Client: The target is the HMA domain-containing protein from Blepharisma stoltei: MEPGVKEIRIHAQMSCEGCSNSITRILNKVEGVRSVQCSVPNQTVVVVADQAVQPNLLIEKLSTWASASGKQISLIA

The starting antibody Fv, with each chain numbered sequentially, is: VH: EVKLVESGGGLVKPGGSLKLSCAASGFTFSDNAMSWVRQTPEKRLEWVVSIDFAGEEDYLDSVKGRFTVSRDNARNILYLQMTSLRSEDTAMYFCARDGYSEKGNSYDFAVWGAGTSVTVSS VL: DVLMTQTPLSLPVSLGDQASISCRSSQTPLKKSFPNDVDWFLQKPGQSPKLLIYKASNRASGVPDRFSGSGSGTDFTLKISRVEAEDLGVYYCFQDDALTWTFGGGTKLEIK

Backbone model:
């Protein structure tokens, strides 16, 4: 892990690549996010981001999509 | 049979407005991401906007603030509201739907309509 | 912004020839979280574009096996093993890198 970056893990319900594509696009728009890797089988999203990126901001950015799609999302400790 | 039928194109002066529609049939419209892609008179293709199944929108930078995509899942219609039109917006506008493989991999613009023509001319 | 450069711009062939079309993305495409893969579309005269190949090498439904795609990173190729009259038209490569959607400029496949 490079200095100044961190890994943020998110549980996200995803039924297909349509869900993972949407999550990836939303999170890639957040300043300081370096990469987003979704796993539909594992229902997980792994985000590499600058230290300044707040994990709750990522959840906030996904919240409208989650509500509209009926999918659940949460941080993984 | 999957069908996408665009309408609402026409001739408009610079600074004008048009609203394009795309009527969809033959699939569960609410399950798909939809896009507008345009083809210039020089035959270049340019993605314009997309809206996913949950309503998340993405715009080409040059149209942000001027174009608004929307969808009516009850009527199976995709819209594109265009305002402050410029001559460089002159194009054939296509409606397009994403696709999925049997393994669930997604891909862009799997199905296209025939297009509707927009001409912005003084 | 990613620039997709196709070569050649025009490809004259005889029916039955093998054809090869190249697509190159610009130097810094990758801040994306997807694989850096390219899709290919064919627009026949008077028609809308039609998906041929997605994610570099997968043929879309109904696409004949004489079409094949390959490549990775920044360099991608579409090959047609034996050109038929129905293959004539303009081929476009396309890349979705999760931040931008970009088409190449097109390659016109036409009869000599």
């Amino acid at each position: 892990m490079e200095p100044g970056v961190k890994e943020i893990r998110i549980h996200a319900q995803m039924s297909c690549e349509g869900c993972s594509n949407s999550i990836t696009r939303i999170l890639n728009k957040v300043e300081g996010v370096r990469s987003v890797q979704c796993s539909v089988p594992n229902q997980t999203v792994v985000v590499v981001a600058d230290q300044a990126v707040q994990p709750n901001l990522l959840i906030e950015k996904l919240s409208t999509w989650a509500s509209a799609s009926g999918k659940q999302i949460s941080l993984i400790a | 049979e999957v069908k996408l039928v665009e309408s609402g194109g026409g001739l408009v002066k610079p600074g004008g407005s048009l609203k394009l529609s795309c009527a969809a049939s033959g699939f569960t419209f609410s399950d798909n991401a939809m896009s507008w892609v345009r083809q210039t008179p020089e035959k270049r293709l340019e993605w314009v906007v997309s809206i996913d199944f949950a309503g998340e929108e993405d715009y080409l930078d040059s149209v942000k603030g001027r174009f608004t995509v929307s969808r009516d899942n009850a009527r199976n219609i995709l819209y594109l509201q265009m305002t402050s039109l410029r001559s460089e917006d002159t194009a054939m506008y296509f409606c397009a739907r994403d696709g999925y493989s049997e393994k669930g991999n997604s891909y862009d613009f799997a199905v296209w309509g025939a297009g509707t023509s927009v001409t912005v001319s003084s | 912004d990613v620039l997709m450069t196709q070569t050649p711009l025009s490809l004259p062939v005889s029916l039955g020839d093998q054809a090869s079309i190249s697509c190159r993305s610009s130097q810094t495409p990758l801040k994306k979280s997807f694989p850096n893969d390219v899709d290919w579309f064919l627009q026949k005269p008077g028609q809308s574009p039609k998906l041929l190949i997605y994610k570099a090498s997968n043929r879309a439904s109904g696409v004949p096996d004489r079409f094949s795609g390959s490549g990775s990173g920044t360099d991608f190729t579409l090959k047609i093993s034996r050109v038929e009259a129905e293959d004539l038209g303009v081929y476009y490569c396309f890349q979705d890198d999760a931040l931008t959607w970009t088409f190449g400029g097109g390659t016109k496949l036409e009869i000599k």

Consultant: The structures, and the binding verdicts drawn from them, are computed rather than measured.

Client: Take H:Glu56Pro with H:Tyr100Pro, H: marking the heavy chain and L: the light. Is predicted binding increased, decreased or unchanged?

Consultant: Greatly decreased, with no reliable pose. In CDR-H2, H:Glu56 lies against the target's Ile26 and forms a salt bridge with Lys29. In CDR-H3, H:Tyr100 covers target Cys16 and Gly18. Proline offers neither charge nor aromatic surface and may distort both loops.

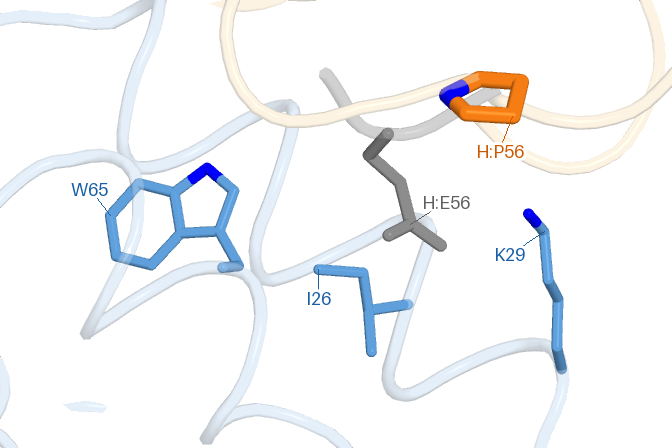
H:Glu56Pro laid onto the reference pose near Ile26, Lys29 and Trp65, with the old side chain gray, the new orange and the target blue. Each close-up shows one of several predicted models, with close polar atoms joined by dashes; the text counts only contacts that most of the models share.

Client: True or false: L:Phe34Ser with L:Trp101Gln would cost some binding.

Consultant: True, a large loss is predicted, and the pose becomes uncertain. L:Phe34 in CDR-L1 rests against the target's Asn21 and Thr24, and L:Trp101 in CDR-L3 against Arg25. Smaller polar replacements probably cover that helix poorly, though the edits can't be judged separately.

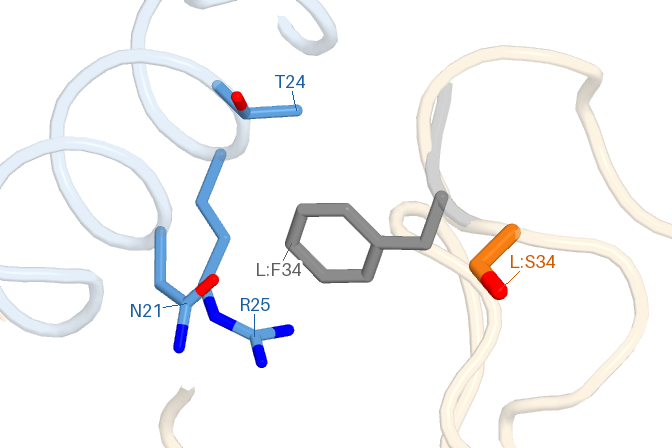
L:Phe34Ser laid onto the reference pose near target Asn21, Thr24 and Arg25.

Client: Is binding enhanced by L:Asp97Gly?

Consultant: No, it is predicted to be sharply diminished, without a dependable pose. L:Asp97 has no steady target contact, so contacts don't explain this. Glycine may loosen CDR-L3.

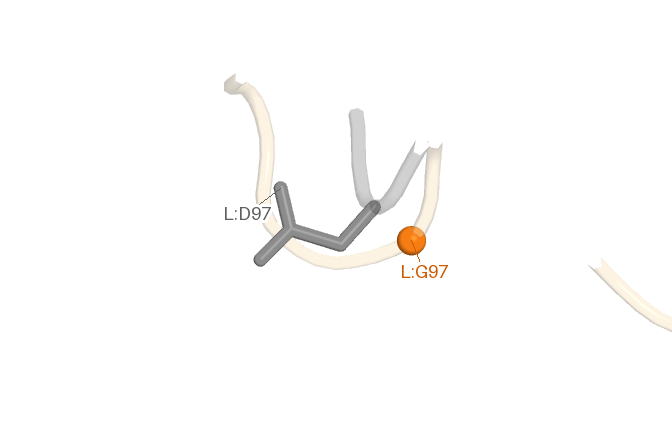
L:Asp97Gly laid onto the reference pose, with no target residue close enough to draw.

Client: Is the binder improved by H:Ala54Phe with L:Lys55Arg?

Consultant: It appears not; modelled binding worsens. H:Ala54 meets the target's Trp65, Ala68 and Ser69, whereas phenylalanine misses Ala68. L:Arg55 retains lysine's salt bridge to target Glu17. Elsewhere, L:Lys31 gains a hydrogen bond to the target's Val33 backbone, but H:Phe53 leaves Cys19 and H:Ser106 loses hydrogen bonds to Glu17 and Asn21. Those losses may outweigh the gain.

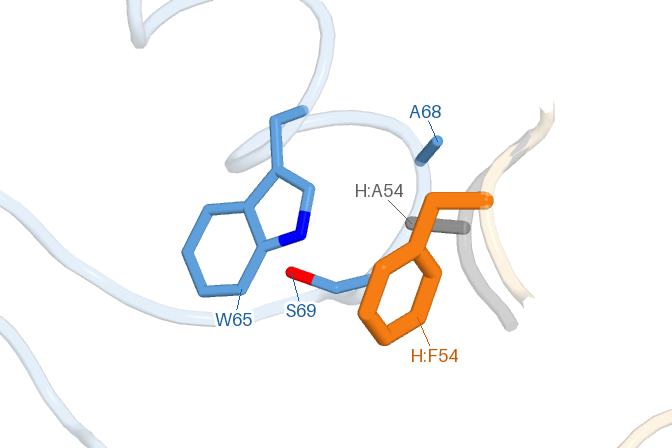
H:Ala54Phe beside target Trp65, Ala68 and Ser69.

Client: Up, down or flat: how does L:Asp96Ala affect binding?

Consultant: Down, by prediction, with the pose unresolved. L:Asp96 in CDR-L3 forms a salt bridge with the target's Arg25. Alanine cannot, which suggests that this charge pair helps anchor the binder.

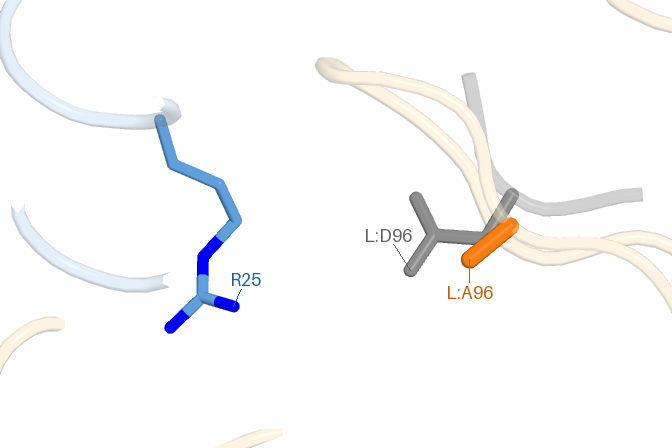
L:Asp96Ala beside target Arg25.

Client: I need a binder at least as good as the reference, still our starting design. Does the mutant with H:Ala33Glu, H:Phe53Met and H:Ala54Phe clear that bar?

Consultant: Yes, it is predicted to surpass it and becomes the reference. H:Glu33 in CDR-H1 bridges to the target's Arg25, where alanine had no steady contact. H:Phe53 covered target Gly18, Cys19, Trp65 and Ser69; methionine keeps only Gly18, while H:Phe54 now spans all four plus Ser22. Flexible methionine may make room for that ring, which the earlier mutant with adjacent phenylalanines perhaps lacked. No edit earns the credit alone.

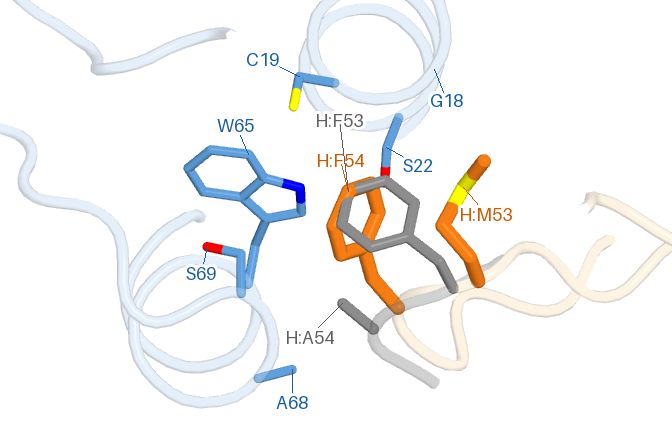
H:Ala54Phe and H:Phe53Met beside target Gly18, Cys19, Ser22, Trp65, Ala68 and Ser69.

Client: How would you classify the effect of H:Met53Ser with L:Phe34Tyr on binding?

Consultant: Strongly decreased in the prediction, with no trustworthy pose. Serine may be too short to cover target Gly18 as methionine does. Tyrosine adds a hydroxyl that may not fit where L:Phe34 meets target Asn21 and Thr24. Either could be responsible.

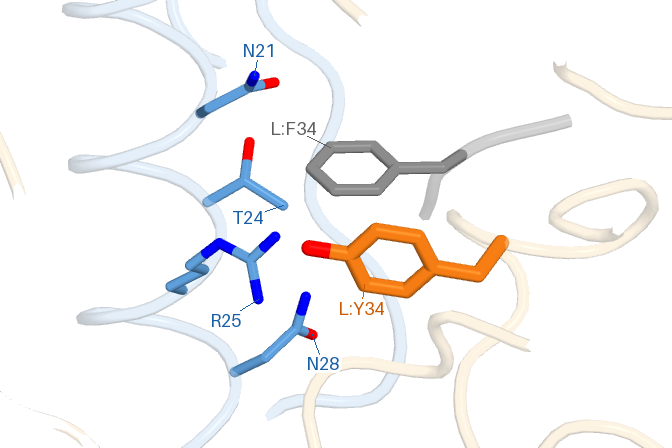
L:Phe34Tyr beside target Asn21, Thr24, Arg25 and Asn28.

Client: True or false: L:Ser33Asn would give up some binding.

Consultant: True, binding is predicted to weaken. In this reference, L:Ser33 hydrogen-bonds to the target's Asn28. Asparagine instead lies against target Val36 and bonds to its backbone, while L:Phe34 loses Asn21. The larger side chain may nudge CDR-L1 away from the helix.

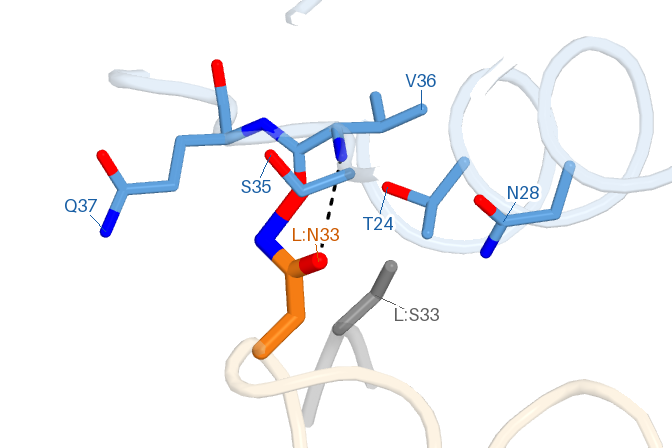
L:Ser33Asn among target Thr24, Asn28, Ser35, Val36 and Gln37.

Client: Do H:Ser106Ala, L:Lys32Ile and L:Phe34Leu together enhance binding?

Consultant: No, predicted binding is diminished. H:Ser106 hydrogen-bonds to the target's Glu17 and Asn21; alanine, lacking the hydroxyl, only brushes Glu17. H:Tyr100 also replaces H:Asn105 against Glu17. L:Ile32 loses lysine's faint contact with target Arg34 and Ser35, and L:Leu34 doesn't maintain the ring's hold on Asn21 and Thr24. The cost may be shared.

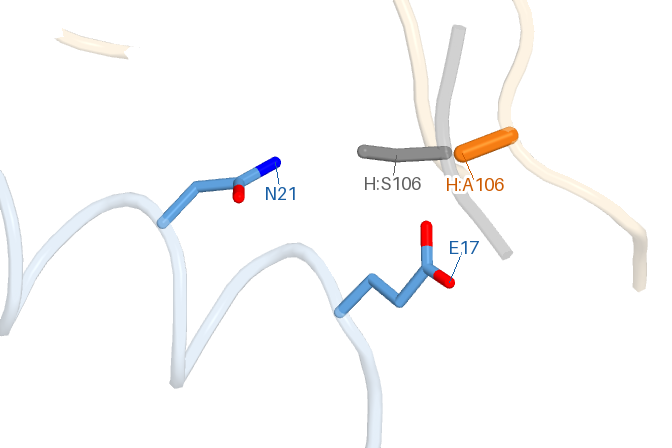
H:Ser106Ala beside target Glu17 and Asn21.

Client: Does L:Ala98Glu improve the binder?

Consultant: It appears not; computed binding is far worse. L:Ala98 grazes the target's Thr24, Arg25 and Asn28, and glutamate makes no salt bridge there. Arg25 gains bridges to H:Asp52 and H:Asp58, while H:Asn105 loses target Glu17 and H:Ser106 loses bonds to Glu17 and Asn21. A longer, charged side chain probably disturbs the fit.

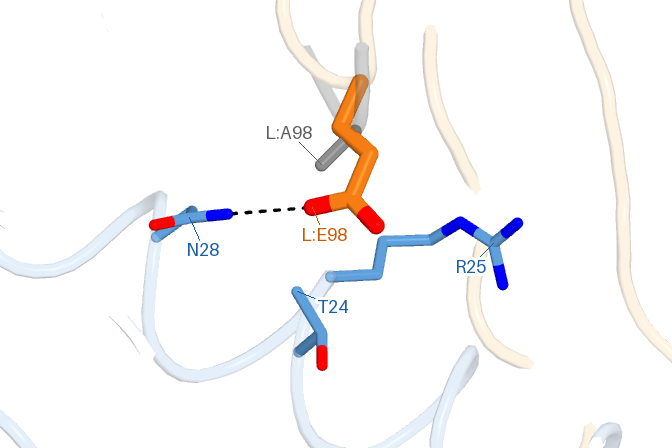
L:Ala98Glu beside target Thr24, Arg25 and Asn28.

Client: Up, down or flat for H:Asp52Thr, H:Asp58Ser and L:Asp96Leu together?

Consultant: Far down in the model, which finds no convincing pose. H:Asp52 hydrogen-bonds to the target's Ser22, H:Asp58 pairs with Lys29, and L:Asp96 with Arg25. Neutralizing them all probably spoils the match to this positively charged helix face.

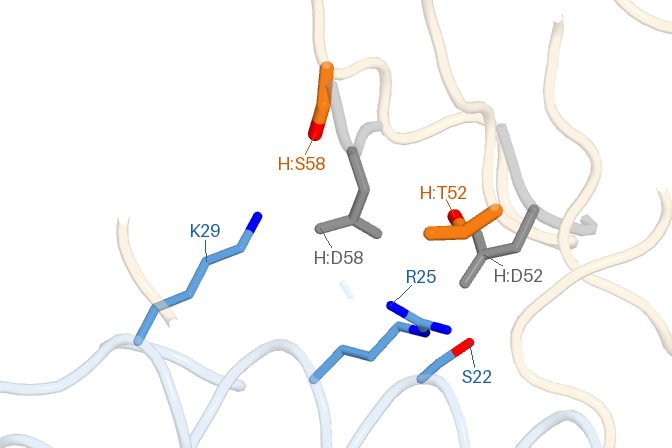
H:Asp58Ser and H:Asp52Thr beside target Ser22, Arg25 and Lys29.

Client: Does the mutant with H:Glu56Thr, H:Asp58Gln and L:Leu99Tyr at least match the reference?

Consultant: No, it is predicted to fall far short. H:Thr56 keeps the target's Ile26 and bonds to Ser22, H:Gln58 leans on Arg25 and bonds to Lys29, and L:Tyr99 adds a hydrogen bond to leucine's contact with Asn28. But both salt bridges to Lys29 disappear, and H:Met53 and H:Phe54 leave Gly18. Neutral hydrogen bonds seem poor compensation.

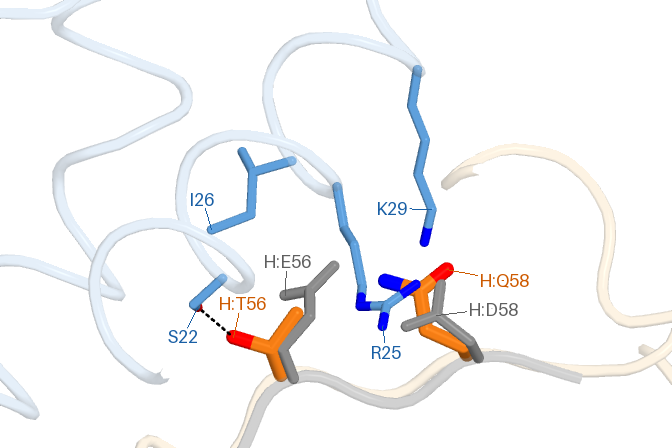
H:Glu56Thr and H:Asp58Gln beside target Ser22, Arg25, Ile26 and Lys29.

Client: With H:Gly99Pro and L:Trp101Arg, is binding increased, decreased or unchanged?

Consultant: Increased, by prediction, making this the reference. Neither glycine nor proline at H:99 steadily contacts the target. L:Arg101 lies against target Arg25 as tryptophan did, despite their like charges. L:Ser33 gains contact with target Val36 and a backbone hydrogen bond to Gln37, while H:Asn105 and H:Ser106 lose their hold on Glu17. Proline may stiffen CDR-H3, but the contacts don't clearly explain the gain.

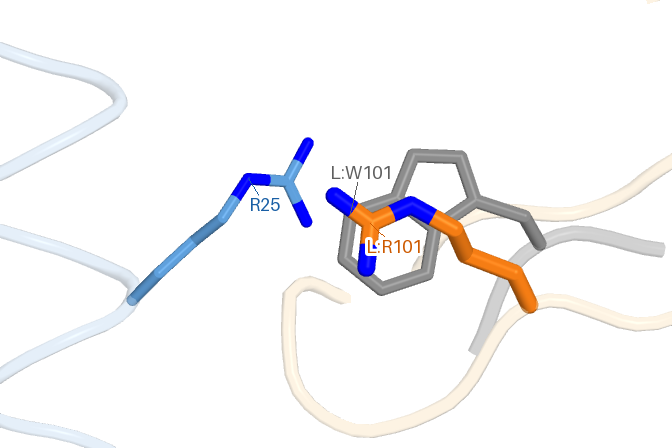
L:Trp101Arg beside target Arg25.

Client: True or false: L:Lys31Tyr would cost the binder some binding.

Consultant: False; it gains predicted binding and becomes the reference. L:Lys31 in CDR-L1 only skims the target's Arg34. Tyrosine settles against Arg34 and Val48 and hydrogen-bonds to the Glu2 backbone, while L:Lys32 gains a backbone bond to target Gln37. A neutral ring probably suits these strands better than a positive charge beside arginine.

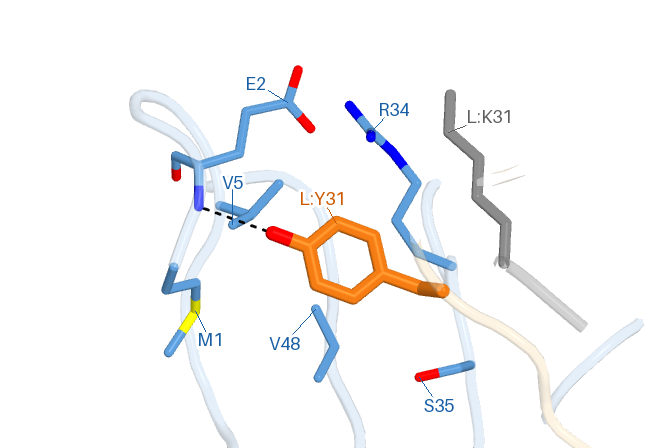
L:Lys31Tyr among target Met1, Glu2, Val5, Arg34, Ser35 and Val48.

Client: Is binding enhanced by L:Arg101Asp?

Consultant: No, it is greatly diminished in the prediction. The like charge beside the target's Arg25 goes, but aspartate makes no steady target contact. Arg25 loses its bridge to L:Asp96, pairing with H:Glu33 and H:Asp52 and leaning on H:Asp58. A bulky residue at L:101, whether tryptophan or arginine, may keep Arg25 facing L:Asp96.

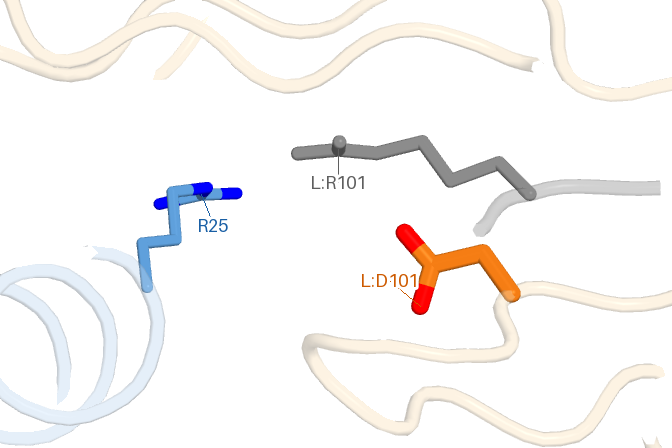
L:Arg101Asp beside target Arg25.

Client: Is the binder improved by H:Phe54Val, H:Tyr100His and L:Ser33His?

Consultant: It appears not; predicted binding drops steeply, leaving the pose in doubt. Valine probably can't match H:Phe54's reach between the target's helices. Histidine may crowd the spot where L:Ser33 bonds to target Asn28, Val36 and Gln37. H:Tyr100 now only grazes target Asn21, though its edit may contribute too.

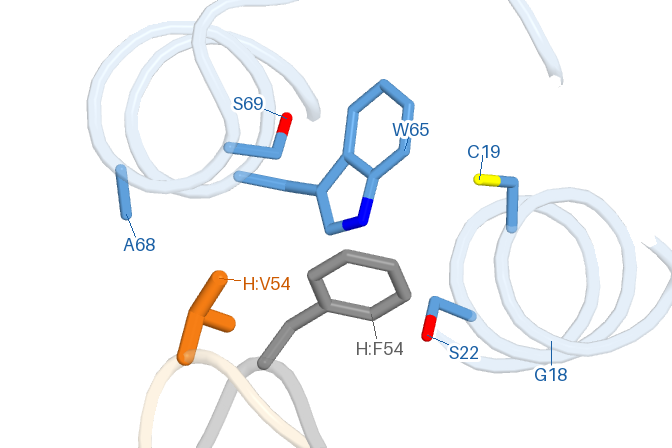
H:Phe54Val beside target Gly18, Cys19, Ser22, Trp65, Ala68 and Ser69.

Client: Does binding go up, down or stay flat with H:Phe54Ala and L:Tyr31Lys?

Consultant: Well down, as modelled, and the pose shifts. H:Ala54 keeps only the target's Trp65. L:Lys31 trades tyrosine's contacts for backbone sites at target Asn28 and Val33. H:Glu33 regains its bridge to Arg25, but the backbone bonds from H:Glu57 to Lys29, and from L:Lys32 and L:Ser33 to Gln37, vanish. The two rings probably brace opposite ends of the interface.

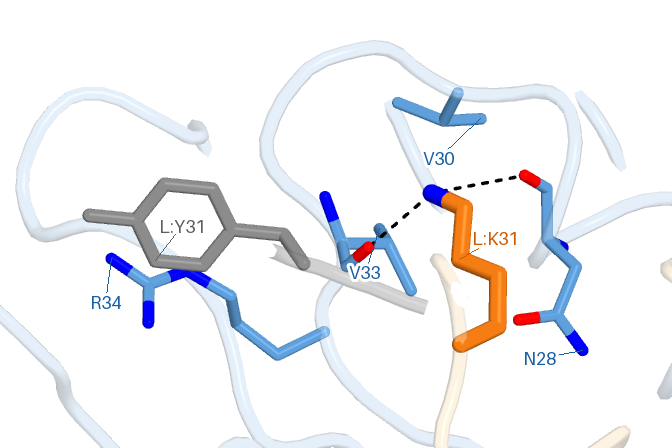
L:Tyr31Lys near target Asn28, Val30, Val33 and Arg34, with the old binder laid onto the new pose.

Client: Which design is best overall?

Consultant: The one carrying H:Ala33Glu, H:Phe53Met, H:Ala54Phe, H:Gly99Pro, L:Lys31Tyr and L:Trp101Arg. Its modelled interface is confident, and its predicted binding is far better than the start's.

Its sequence is: VH: EVKLVESGGGLVKPGGSLKLSCAASGFTFSDNEMSWVRQTPEKRLEWVVSIDMFGEEDYLDSVKGRFTVSRDNARNILYLQMTSLRSEDTAMYFCARDPYSEKGNSYDFAVWGAGTSVTVSS VL: DVLMTQTPLSLPVSLGDQASISCRSSQTPLYKSFPNDVDWFLQKPGQSPKLLIYKASNRASGVPDRFSGSGSGTDFTLKISRVEAEDLGVYYCFQDDALTRTFGGGTKLEIK

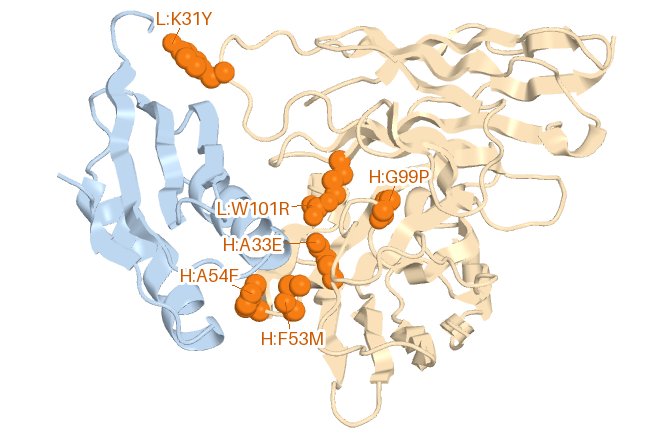
The final complex, with the target pale blue, the binder pale orange and side chains that differ from the start as orange spheres.

Client: What does this target want from a binder?

Consultant: The predictions favor acids facing its basic helix: H:Glu56 and H:Asp58 for Lys29, and L:Asp96 for Arg25, with H:Asp52 bonding to Ser22. They favor aromatic rings at H:54 between the helices, with methionine alongside at H:53, and at L:31 against target Arg34 and Val48. Phenylalanine at L:34 also looks worth keeping, though it was never changed alone. A small serine suits L:33, beside target Asn28 and the strand edge, and a bulky side chain suits L:101.

They disfavor neutralizing those acids, shrinking those rings, enlarging L:Ser33 or putting glycine at L:97. Nor does every acid near the target's Arg25 help: at L:98 or L:101, one brings new salt bridges elsewhere yet much weaker predicted binding.